The target was the iron-sulfur cluster assembly accessory protein from Candidatus Methanollivieraceae.

Target sequence: MVTVTNRAADEIKKILEEEGKEDRLLRIYLAEVDYNGPRYALKLEKGISEDDVKVERNGIGVVFERSLEIELKESQIDYIDDSCGSGFAVRDQNVGGCGYNCGSCGRC

Starting minibinder sequence: SEEELPPLSKETLERMKRQMFRIFRENGYPQYPYYFIYDDDDPYFYLKQLYRAFRKFMRFMRAQGRPLSPAARRLYRRMRRYYRIYRRRRRRR

Predicted complex (target, then binder):
């Protein structure tokens, strides 16, 4: 099922604590679909509905619509913070390769 | 502040993010499909993440001795204006 890396969980907990939002859940939702496929986004969530799936990963409550469960089955939430940038990444482990950009795996 | 800015909305944040990534691409800065965490009740939460990402890009440019383009300077100034105005309003309540 969807996973959250230790780095991502640590960063999420940190920014939630800084802002006094420790009781929030992390929602993954479909933000748009374009010629390159679906683009997911992340937002804070207070509660869930009967149409949601909730899982806990590394101390982070993760929520998404039940209709997305198959698409997110092998997705991973990671946090990147290196000389080439910082931010959260949602990786699709189903593509069977070096992640988001196989041609640039050594970049950075 | 006497400066005019549109209200900080989800649409404004998404536009700023798209502008930021366009600037990154134009300058050869790595383009991971970065995600930022939005909070419907607090757009400042998202803005801080954008601002932090853009400052890291600025460090990358400085490390290469390259000046920021006019577009990059304009985006940075706008991010900073939102940040300062928001911080002042929260402090005063």
């Amino acid at each position: 099922m969807v996973t959250v890396t230790n780095r991502a969980a640590d960063e999420i907990k940190k920014i939630l604590e800084e802002e006094g939002k420790e009781d929030r859940l992390l929602r993954i939702y479909l933000a748009e679909v374009d010629y390159n496929g679906p683009r997911y986004a992340l937002k804070l969530e207070k509660g869930i509905s009967e149409d949601d799936v909730k899982v806990e990963r590394n101390g982070i409550g993760v929520v998404f619509e039940r209709s997305l469960e198959i698409e997110l089955k092998e997705s991973q939430i990671d946090y990147i913070d290196d000389s080439c940038g910082s931010g959260f990444a949602v990786r699709d482990q189903n593509v069977g390769g070096c992640g988001y950009n196989c041609g640039s795996c050594g970049r950075c | 502040s006497e400066e005019e800015l549109p209200p900080l909305s989800k649409e404004t944040l998404e536009r700023m993010k798209r502008q930021m990534f366009r600037i990154f691409r134009e300058n050869g800065y790595p383009q991971y499909p970065y995600y930022f965490i939005y909070d419907d009740d607090d757009p400042y939460f998202y803005l801080k993440q954008l601002y932090r990402a853009f400052r890291k890009f600025m460090r990358f440019m400085r490390a290469q001795g390259r000046p920021l383009s006019p577009a990059a300077r304009r985006l940075y100034r706008r991010m900073r204006r939102y940040y300062r105005i928001y911080r002042r309003r929260r402090r005063r309540r």

All structures and effects on binding described here were computed, not measured.

## Trial 1: positions 29, 33 and 37

Tyr29→Val + Pro33→Leu + Ile37→Ser altered the binder's central loop. Tyr29 had contacted target Cys84 and Gly85, and Pro33 target Tyr100, while Ile37 lay against target Leu26, Leu42, Lys43, Leu44 and Phe88.

The predicted effect was negative, so the starting design remained the parent, the best design so far. The binder shifted, all three positions lost their packing, and backbone hydrogen bonds to target Leu42 and Phe88 disappeared. Small, polar serine was probably a poor fit for the hydrophobic patch, though the other changes may have contributed.

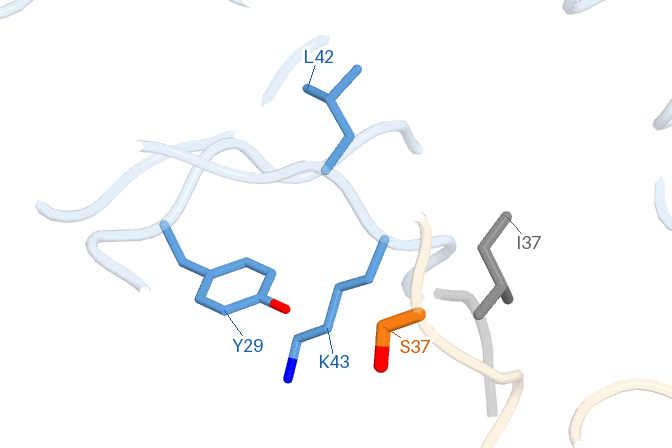
Ile37→Ser near target Leu42 and Lys43, with the old binder overlaid on the new pose, the old side chain in gray, the new in orange and target residues in blue. Each close-up shows one of several predicted models, with close polar atoms joined by dashes; a bond that most other predictions lack is treated as absent in the text.

## Trial 2: positions 10 and 45

The changes were Lys10→Glu + Phe45→Tyr. Lys10, in the binder's first helix, had only grazed target Tyr29. Phe45, in the second, had rested on target Ile15, Glu19, Lys21 and Leu44.

Together they had a negative predicted effect. Glu10 hydrogen-bonded to target Tyr29, and Tyr45 to target Glu19 and the Ile15 backbone. However, Tyr45 left Lys21 and Leu44, and binder Asp42 lost its salt bridge to target Lys21. The added hydroxyl may have drawn the ring out of a better position.

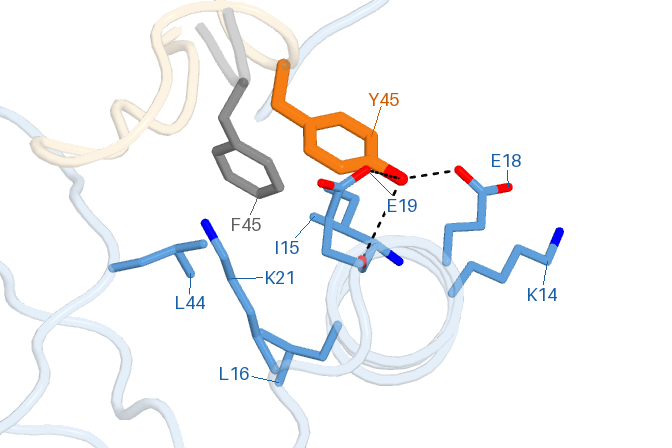
Phe45→Tyr with target Ile15, Glu19, Lys21 and Leu44.

## Trial 3: positions 32 and 40

Tyr32→Arg + Asp40→Ala replaced loop residues that had, respectively, packed against target Ile80 and formed a salt bridge with target Lys43.

The predicted effect was negative. Arg32 kept the Ile80 contact and paired with target Asp82, whereas Ala40 made no lasting contact. Losing the charge opposite Lys43 was the likelier cost.

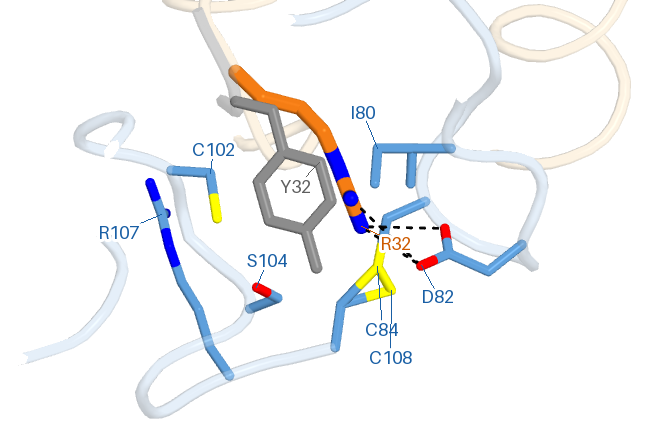
Tyr32→Arg with target Ile80, Asp82 and Cys84.

## Trial 4: positions 39 and 40

Asp39→Ser + Asp40→Met removed adjacent acids from the binder loop. Asp39 had paired with target Lys21 and Arg24 and touched Leu44; Asp40 had paired with target Lys43.

A strongly negative effect was predicted. Ser39 retained only the Leu44 contact, Met40 found no stable partner, and binder Tyr38 stopped packing against Lys43. Neutral side chains probably could not complement this positively charged part of the target.

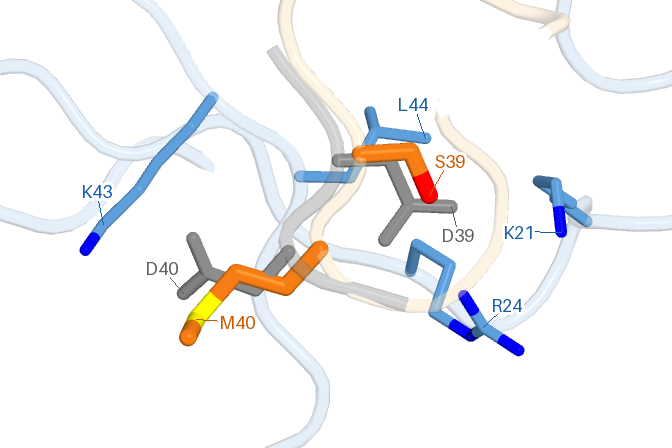
Asp39→Ser + Asp40→Met with target Lys21, Arg24, Lys43 and Leu44.

## Trial 5: positions 30, 38 and 40

This trial combined Pro30→Asp + Tyr38→Phe + Asp40→Phe. Pro30 had touched target Cys84 and Cys108. Tyr38 had made backbone hydrogen bonds with target Leu42 and Leu44 and leaned on Lys43, the partner of Asp40.

The combination's predicted effect was negative. Asp30 only skimmed the target's tail, and Phe38 preserved the backbone bonds. Phe40 packed against Lys43 without balancing its charge, and binder Asp41 lost its pairing with target Arg24. Weaker charge complementarity was again a plausible cause.

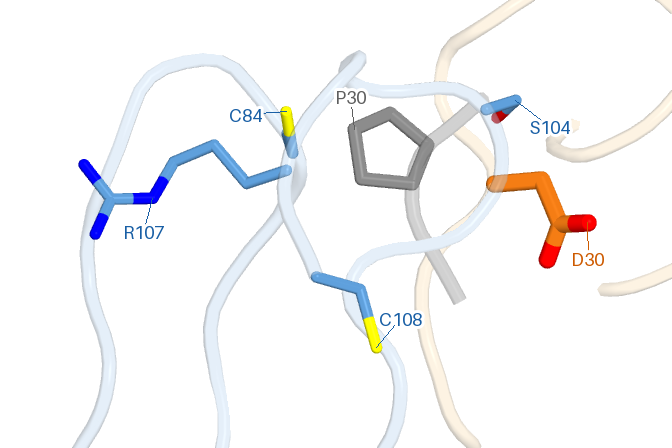
Pro30→Asp with target Cys84, Ser104 and Cys108.

## Trial 6: positions 34, 38 and 39

In Tyr34→Ser + Tyr38→Val + Asp39→Gln, the first change removed a ring that had covered target Ile80 and Gly85 to Gly87; Tyr34 had also hydrogen-bonded to the Cys84 backbone. Tyr38 had bonded to the target strand at Leu42 and Leu44, and Asp39 had paired with target Lys21 and Arg24.

The predicted effect was large and negative. Ser34 made only glancing contacts, and Gln39 touched Lys21 and Leu44 without forming salt bridges. Val38 kept the backbone bonds, which suggested that the cost lay more in the lost charge and the packing at 34.

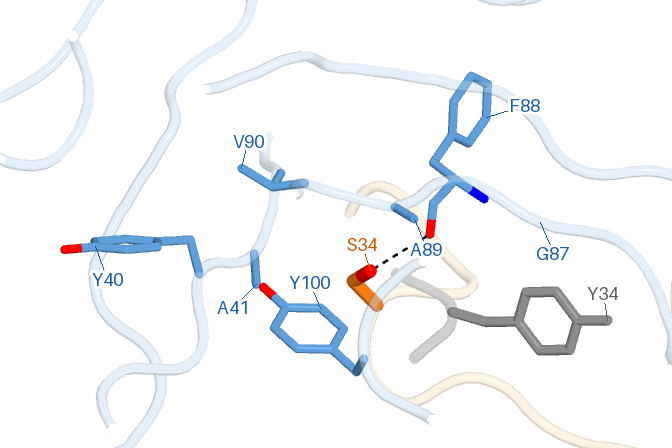
Tyr34→Ser with target Tyr40, Phe88, Ala89 and Val90.

## Trial 7: positions 42 and 56

Asp42→Pro + Lys56→Val affected opposite sides of the interface. Loop residue Asp42 had paired with target Lys21, despite lying near the like-charged Glu19. From the second helix, Lys56 had paired with target Asp81, bonded to the Asp82 backbone and lain across Gly85 and Ser86.

The predicted effect was strongly negative, and the binder could not be placed reliably. New contacts were therefore unknown. Removing both charges could have been responsible, as could proline's restriction of the backbone.

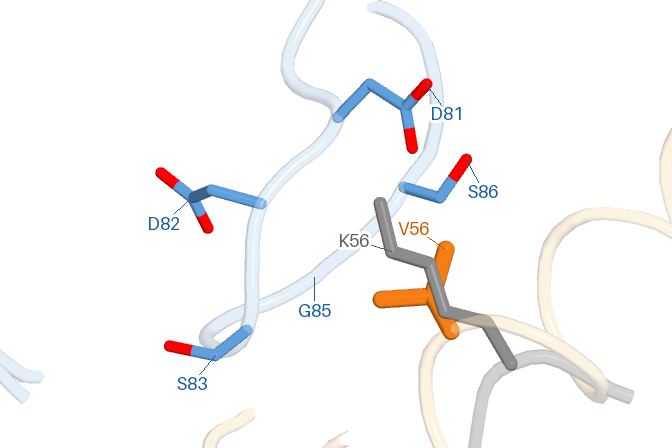
Lys56→Val with target Asp81, Asp82, Gly85 and Ser86.

## Trial 8: positions 37, 39 and 42

The loop next received Ile37→Leu + Asp39→Thr + Asp42→Glu. Ile37 had occupied the patch around target Leu26, Leu42, Leu44 and Phe88. Both aspartates had paired with target Lys21, and Asp39 also with Arg24.

Here the prediction was of a large negative effect, with no trustworthy binding arrangement. The loss of charge at 39 fitted earlier trials, but differently branched leucine or longer glutamate might also have disturbed the fit.

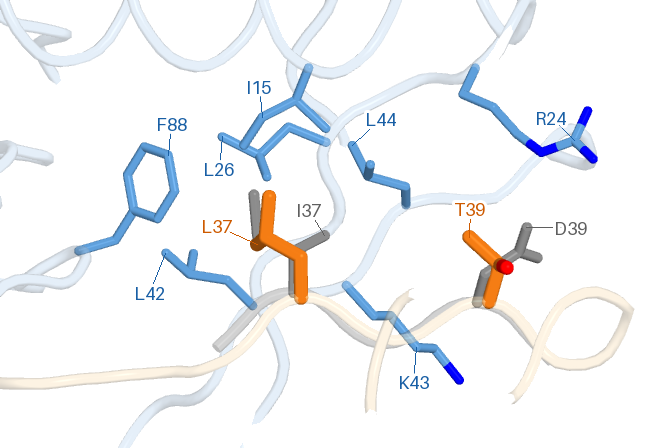
Ile37→Leu + Asp39→Thr with target Arg24, Leu26, Leu42, Leu44 and Phe88.

## Trial 9: positions 36 and 42

Phe36→Ile + Asp42→Glu replaced a loop ring in faint contact with target Leu42, Ser86 and Gly87, and an acid paired with target Lys21.

The predicted effect proved strongly negative. Ile36 still brushed Leu42, Glu42 kept the salt bridge, and binder Lys56 exchanged packing on target Gly85 for a hydrogen bond to Ser86. These small differences did not explain the size of the effect.

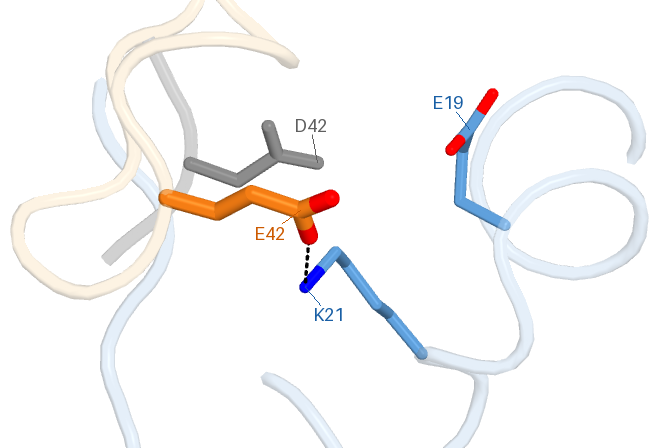
Asp42→Glu with target Glu19 and Lys21.

## Trial 10: positions 10, 30 and 34

The changes were Lys10→Arg + Pro30→Val + Tyr34→Asn. Lys10 had grazed target Tyr29, Pro30 had touched target Cys84 and Cys108, and Tyr34 had covered target Ile80 and Gly85 to Gly87.

The predicted effect was neutral, and the parent was kept. Asn34 lost most of the ring's contacts, but Arg10 hydrogen-bonded to target Tyr29. Val30, whose backbone has the amide hydrogen that proline lacks, made a backbone bond with Cys84. These gains may have offset the loss.

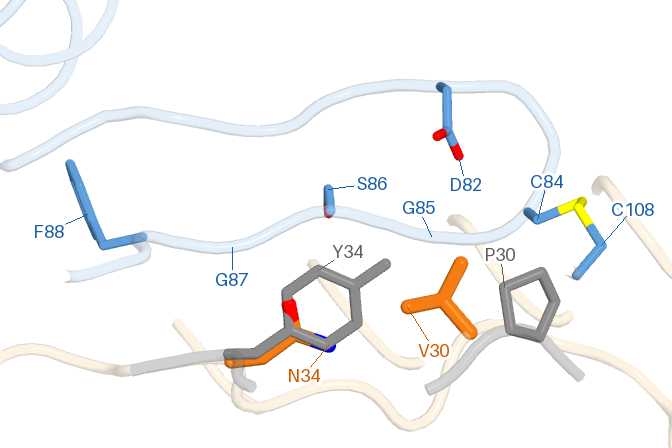
Pro30→Val + Tyr34→Asn with target Cys84, Ser86, Gly87 and Phe88.

## Trial 11: positions 29 and 32

Tyr29→Met + Tyr32→Arg replaced two binder loop rings, the first of which had contacted target Cys84 and Gly85, and the second target Ile80.

Essentially no net effect was predicted. Met29 still packed against Cys84, and Arg32 traded Ile80 for a salt bridge with target Asp82. This tolerance of Arg32 pointed to Asp40→Ala as the probable cost in trial 3.

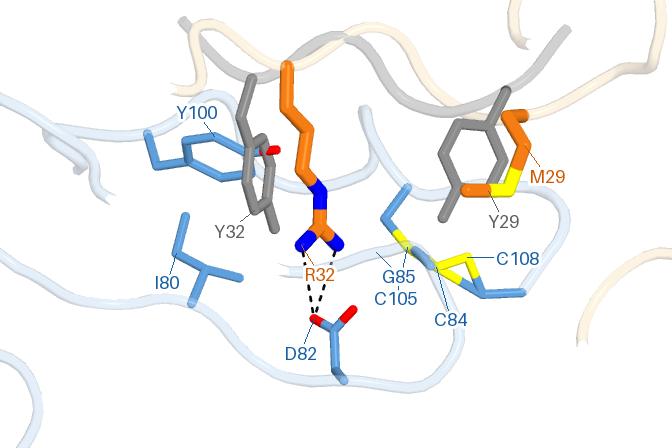
Tyr29→Met + Tyr32→Arg with target Ile80, Asp82, Cys84 and Gly85.

## Trial 12: positions 32, 34 and 42

This trial made Tyr32→Ile + Tyr34→Ser + Asp42→Tyr. Both tyrosines had touched target Ile80, with Tyr34 extending over Gly85 to Gly87, and Asp42 had paired with target Lys21.

The predicted effect was negative. Ile32 packed against Ile80, Cys84 and Gly85, but Ser34 and Tyr42 hardly reached the target, and binder Phe45 lost contact with Lys21. The added packing apparently could not make up for these losses.

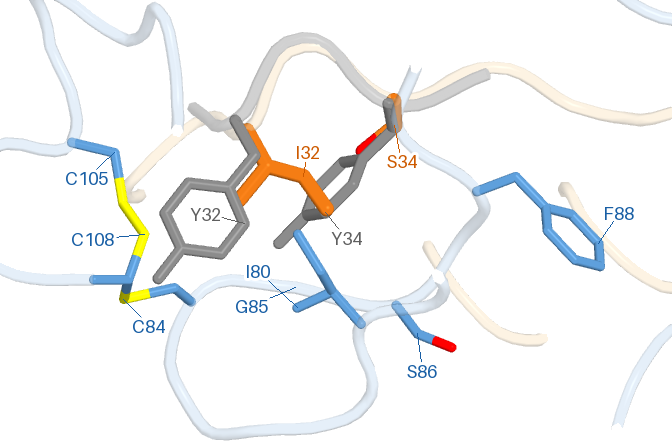
Tyr32→Ile + Tyr34→Ser with target Ile80, Cys84, Gly85 and Ser86.

## Trial 13: positions 34, 35 and 48

The changes were Tyr34→Phe + Tyr35→Val + Lys48→Arg. Tyr34 had covered target Ile80 and Gly85 to Gly87. Tyr35 had touched target Tyr40, Ala41 and Phe88 to Val90, with a backbone bond to Phe88. Lys48, in the second helix, had paired with target Glu19.

The predicted effect was positive, and this design became the parent. Phe34 kept the ring's packing without the hydrogen bond to target Cys84. Val35 kept its backbone bond and packed against target Leu42 and Phe88. Arg48 paired with both Glu18 and Glu19 on the target helix and, like binder Gln49, touched target Ile15. Valine's preference for extended backbones and arginine's broader charged group may both have helped, but neither was tested alone.

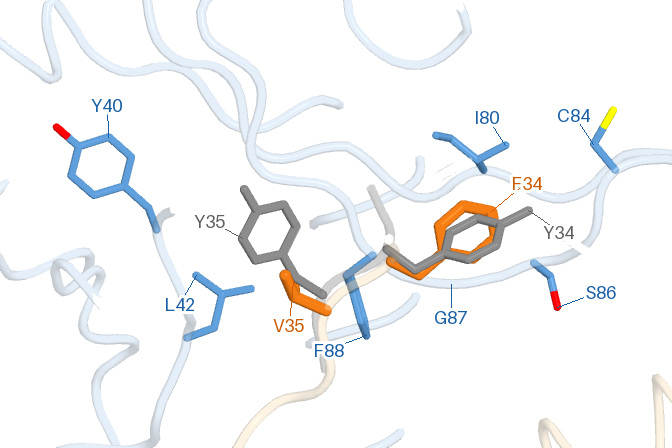
Tyr34→Phe + Tyr35→Val with target Leu42, Ile80, Gly87 and Phe88.

## Trial 14: positions 36, 41 and 90

Phe36→Trp + Asp41→Gly + Arg90→Lys was applied to the new parent. Phe36 had brushed target Leu42, and Asp41 had paired with target Lys46. Arg90, near the binder's C-terminus, had paired with target Glu19 and bonded to the Glu18 backbone.

The changes were neutral in predicted effect and were not kept. Trp36 packed against target Gly87, Gly41 lost the salt bridge, and Lys90 reproduced arginine's interactions. Either Asp41 mattered less than its acidic neighbors or gains elsewhere compensated.

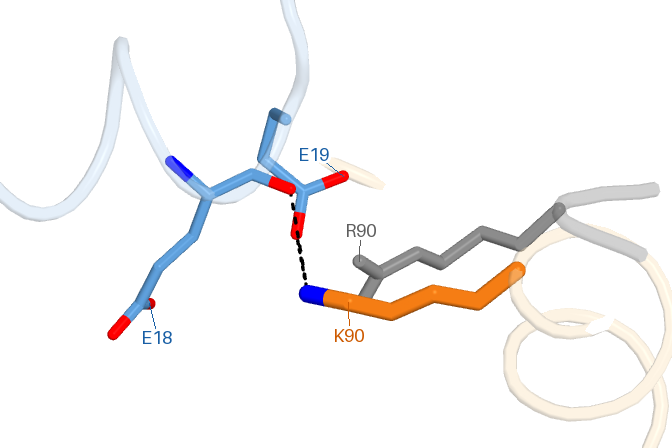
Arg90→Lys with target Glu18 and Glu19.

## Trial 15: positions 31 and 53

Gln31→Asn + Ala53→Ser changed a loop residue that had grazed target Cys105 and a second-helix residue with no persistent target contact.

A positive effect was predicted, and both changes were carried forward. Asn31 packed against target Tyr100, while Ser53 touched target Ser86 and hydrogen-bonded to its backbone. Binder Tyr29, Tyr32 and Phe36 also gained packing. The small hydroxyl and shorter amide probably added contacts without crowding, though their contributions were not separated.

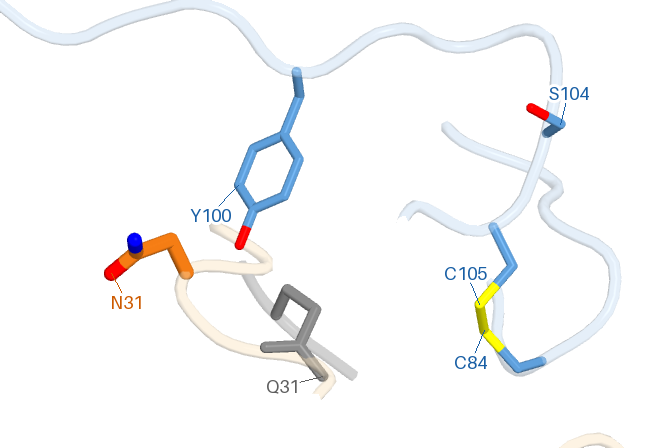
Gln31→Asn with target Tyr100 and Cys105.

## Trial 16: positions 10, 32 and 48

This trial introduced Lys10→His + Tyr32→Phe + Arg48→Val. In the parent, Lys10 hydrogen-bonded to target Tyr29, Tyr32 bonded to target Asp82 and touched Cys84, and Arg48 paired with target Glu18 and Glu19.

The predicted effect was negligible, leaving the parent in place. All these polar interactions were lost, but Phe32 extended its packing to target Gly103 and Ser104. Binder Arg52 paired with Glu18, and binder Arg90 bonded to the Glu19 backbone, so other arginines may have covered for Arg48.

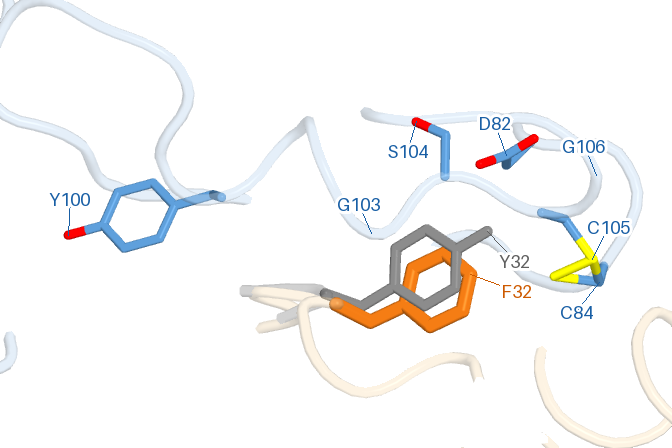
Tyr32→Phe with target Asp82, Cys84, Gly103 and Ser104.

## Trial 17: positions 10 and 90

Lys10→Glu + Arg90→Lys replaced residues that had, respectively, hydrogen-bonded to target Tyr29 and paired with target Glu19.

Once more the predicted effect was neutral, and the parent stood. Glu10 only brushed target Tyr29, while Lys90 kept the salt bridge. Position 10 thus seemed permissive, making Phe45→Tyr the likelier cost in trial 2, although the parents differed.

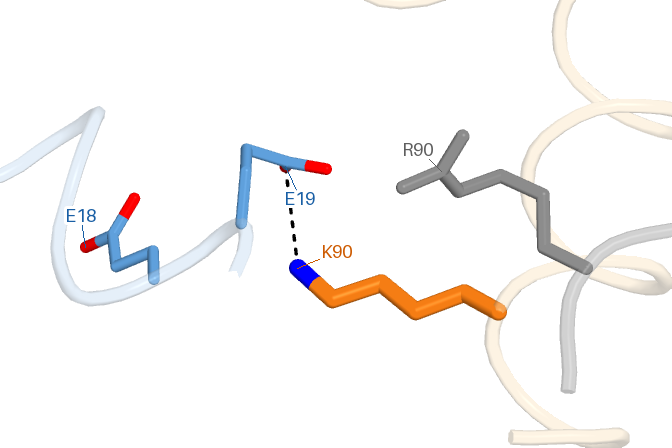
Arg90→Lys with target Glu18 and Glu19.

## Final design

The best design came from trial 15 and carried Gln31→Asn + Tyr34→Phe + Tyr35→Val + Lys48→Arg + Ala53→Ser. Its predicted advantage over the start was large, and its interface was modelled with confidence.

Final sequence: SEEELPPLSKETLERMKRQMFRIFRENGYPNYPFVFIYDDDDPYFYLRQLYRSFRKFMRFMRAQGRPLSPAARRLYRRMRRYYRIYRRRRRRR

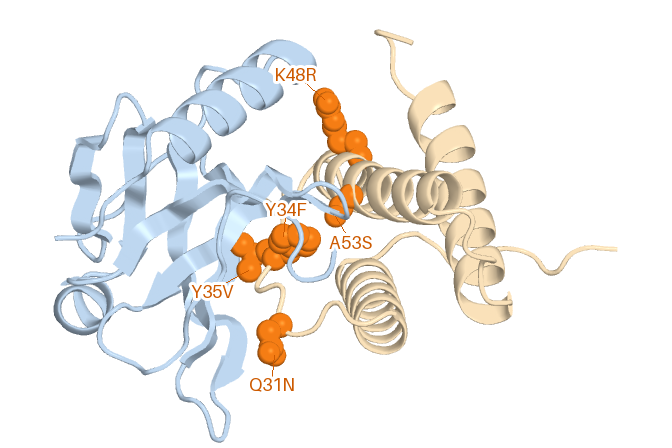
The final complex, with the target in pale blue, the binder in pale orange and side chains differing from the start as orange spheres.

## What the predictions favored

The predictions favored an extended binder loop, with backbone bonds from position 35 to target Phe88 and from 38 to target Leu42 and Leu44. The preferred hydrophobic residues were an aromatic ring at 34, valine at 35, isoleucine at 37 against the target's leucine-rich patch, and phenylalanine at 45 against target Ile15 and Leu44.

Aspartates at 39, 40 and 42 were favored opposite target Lys21, Arg24 and Lys43. Every trial replacing one had a negative predicted effect, even with glutamate at 42, though other changes were always present. Basic residues at 48, 52 and 90 faced the target's acidic helix, with Arg48 apparently replaceable, and Lys56 met target Asp81. Small polar residues at 31 and 53 suited target Tyr100 and Ser86, while positions 10 and 32 tolerated variety.

Beyond preserving those aspartates, the predictions favored avoiding serine at 34 or 37, tyrosine at 45 and valine at 56, each of which was tested only in combination.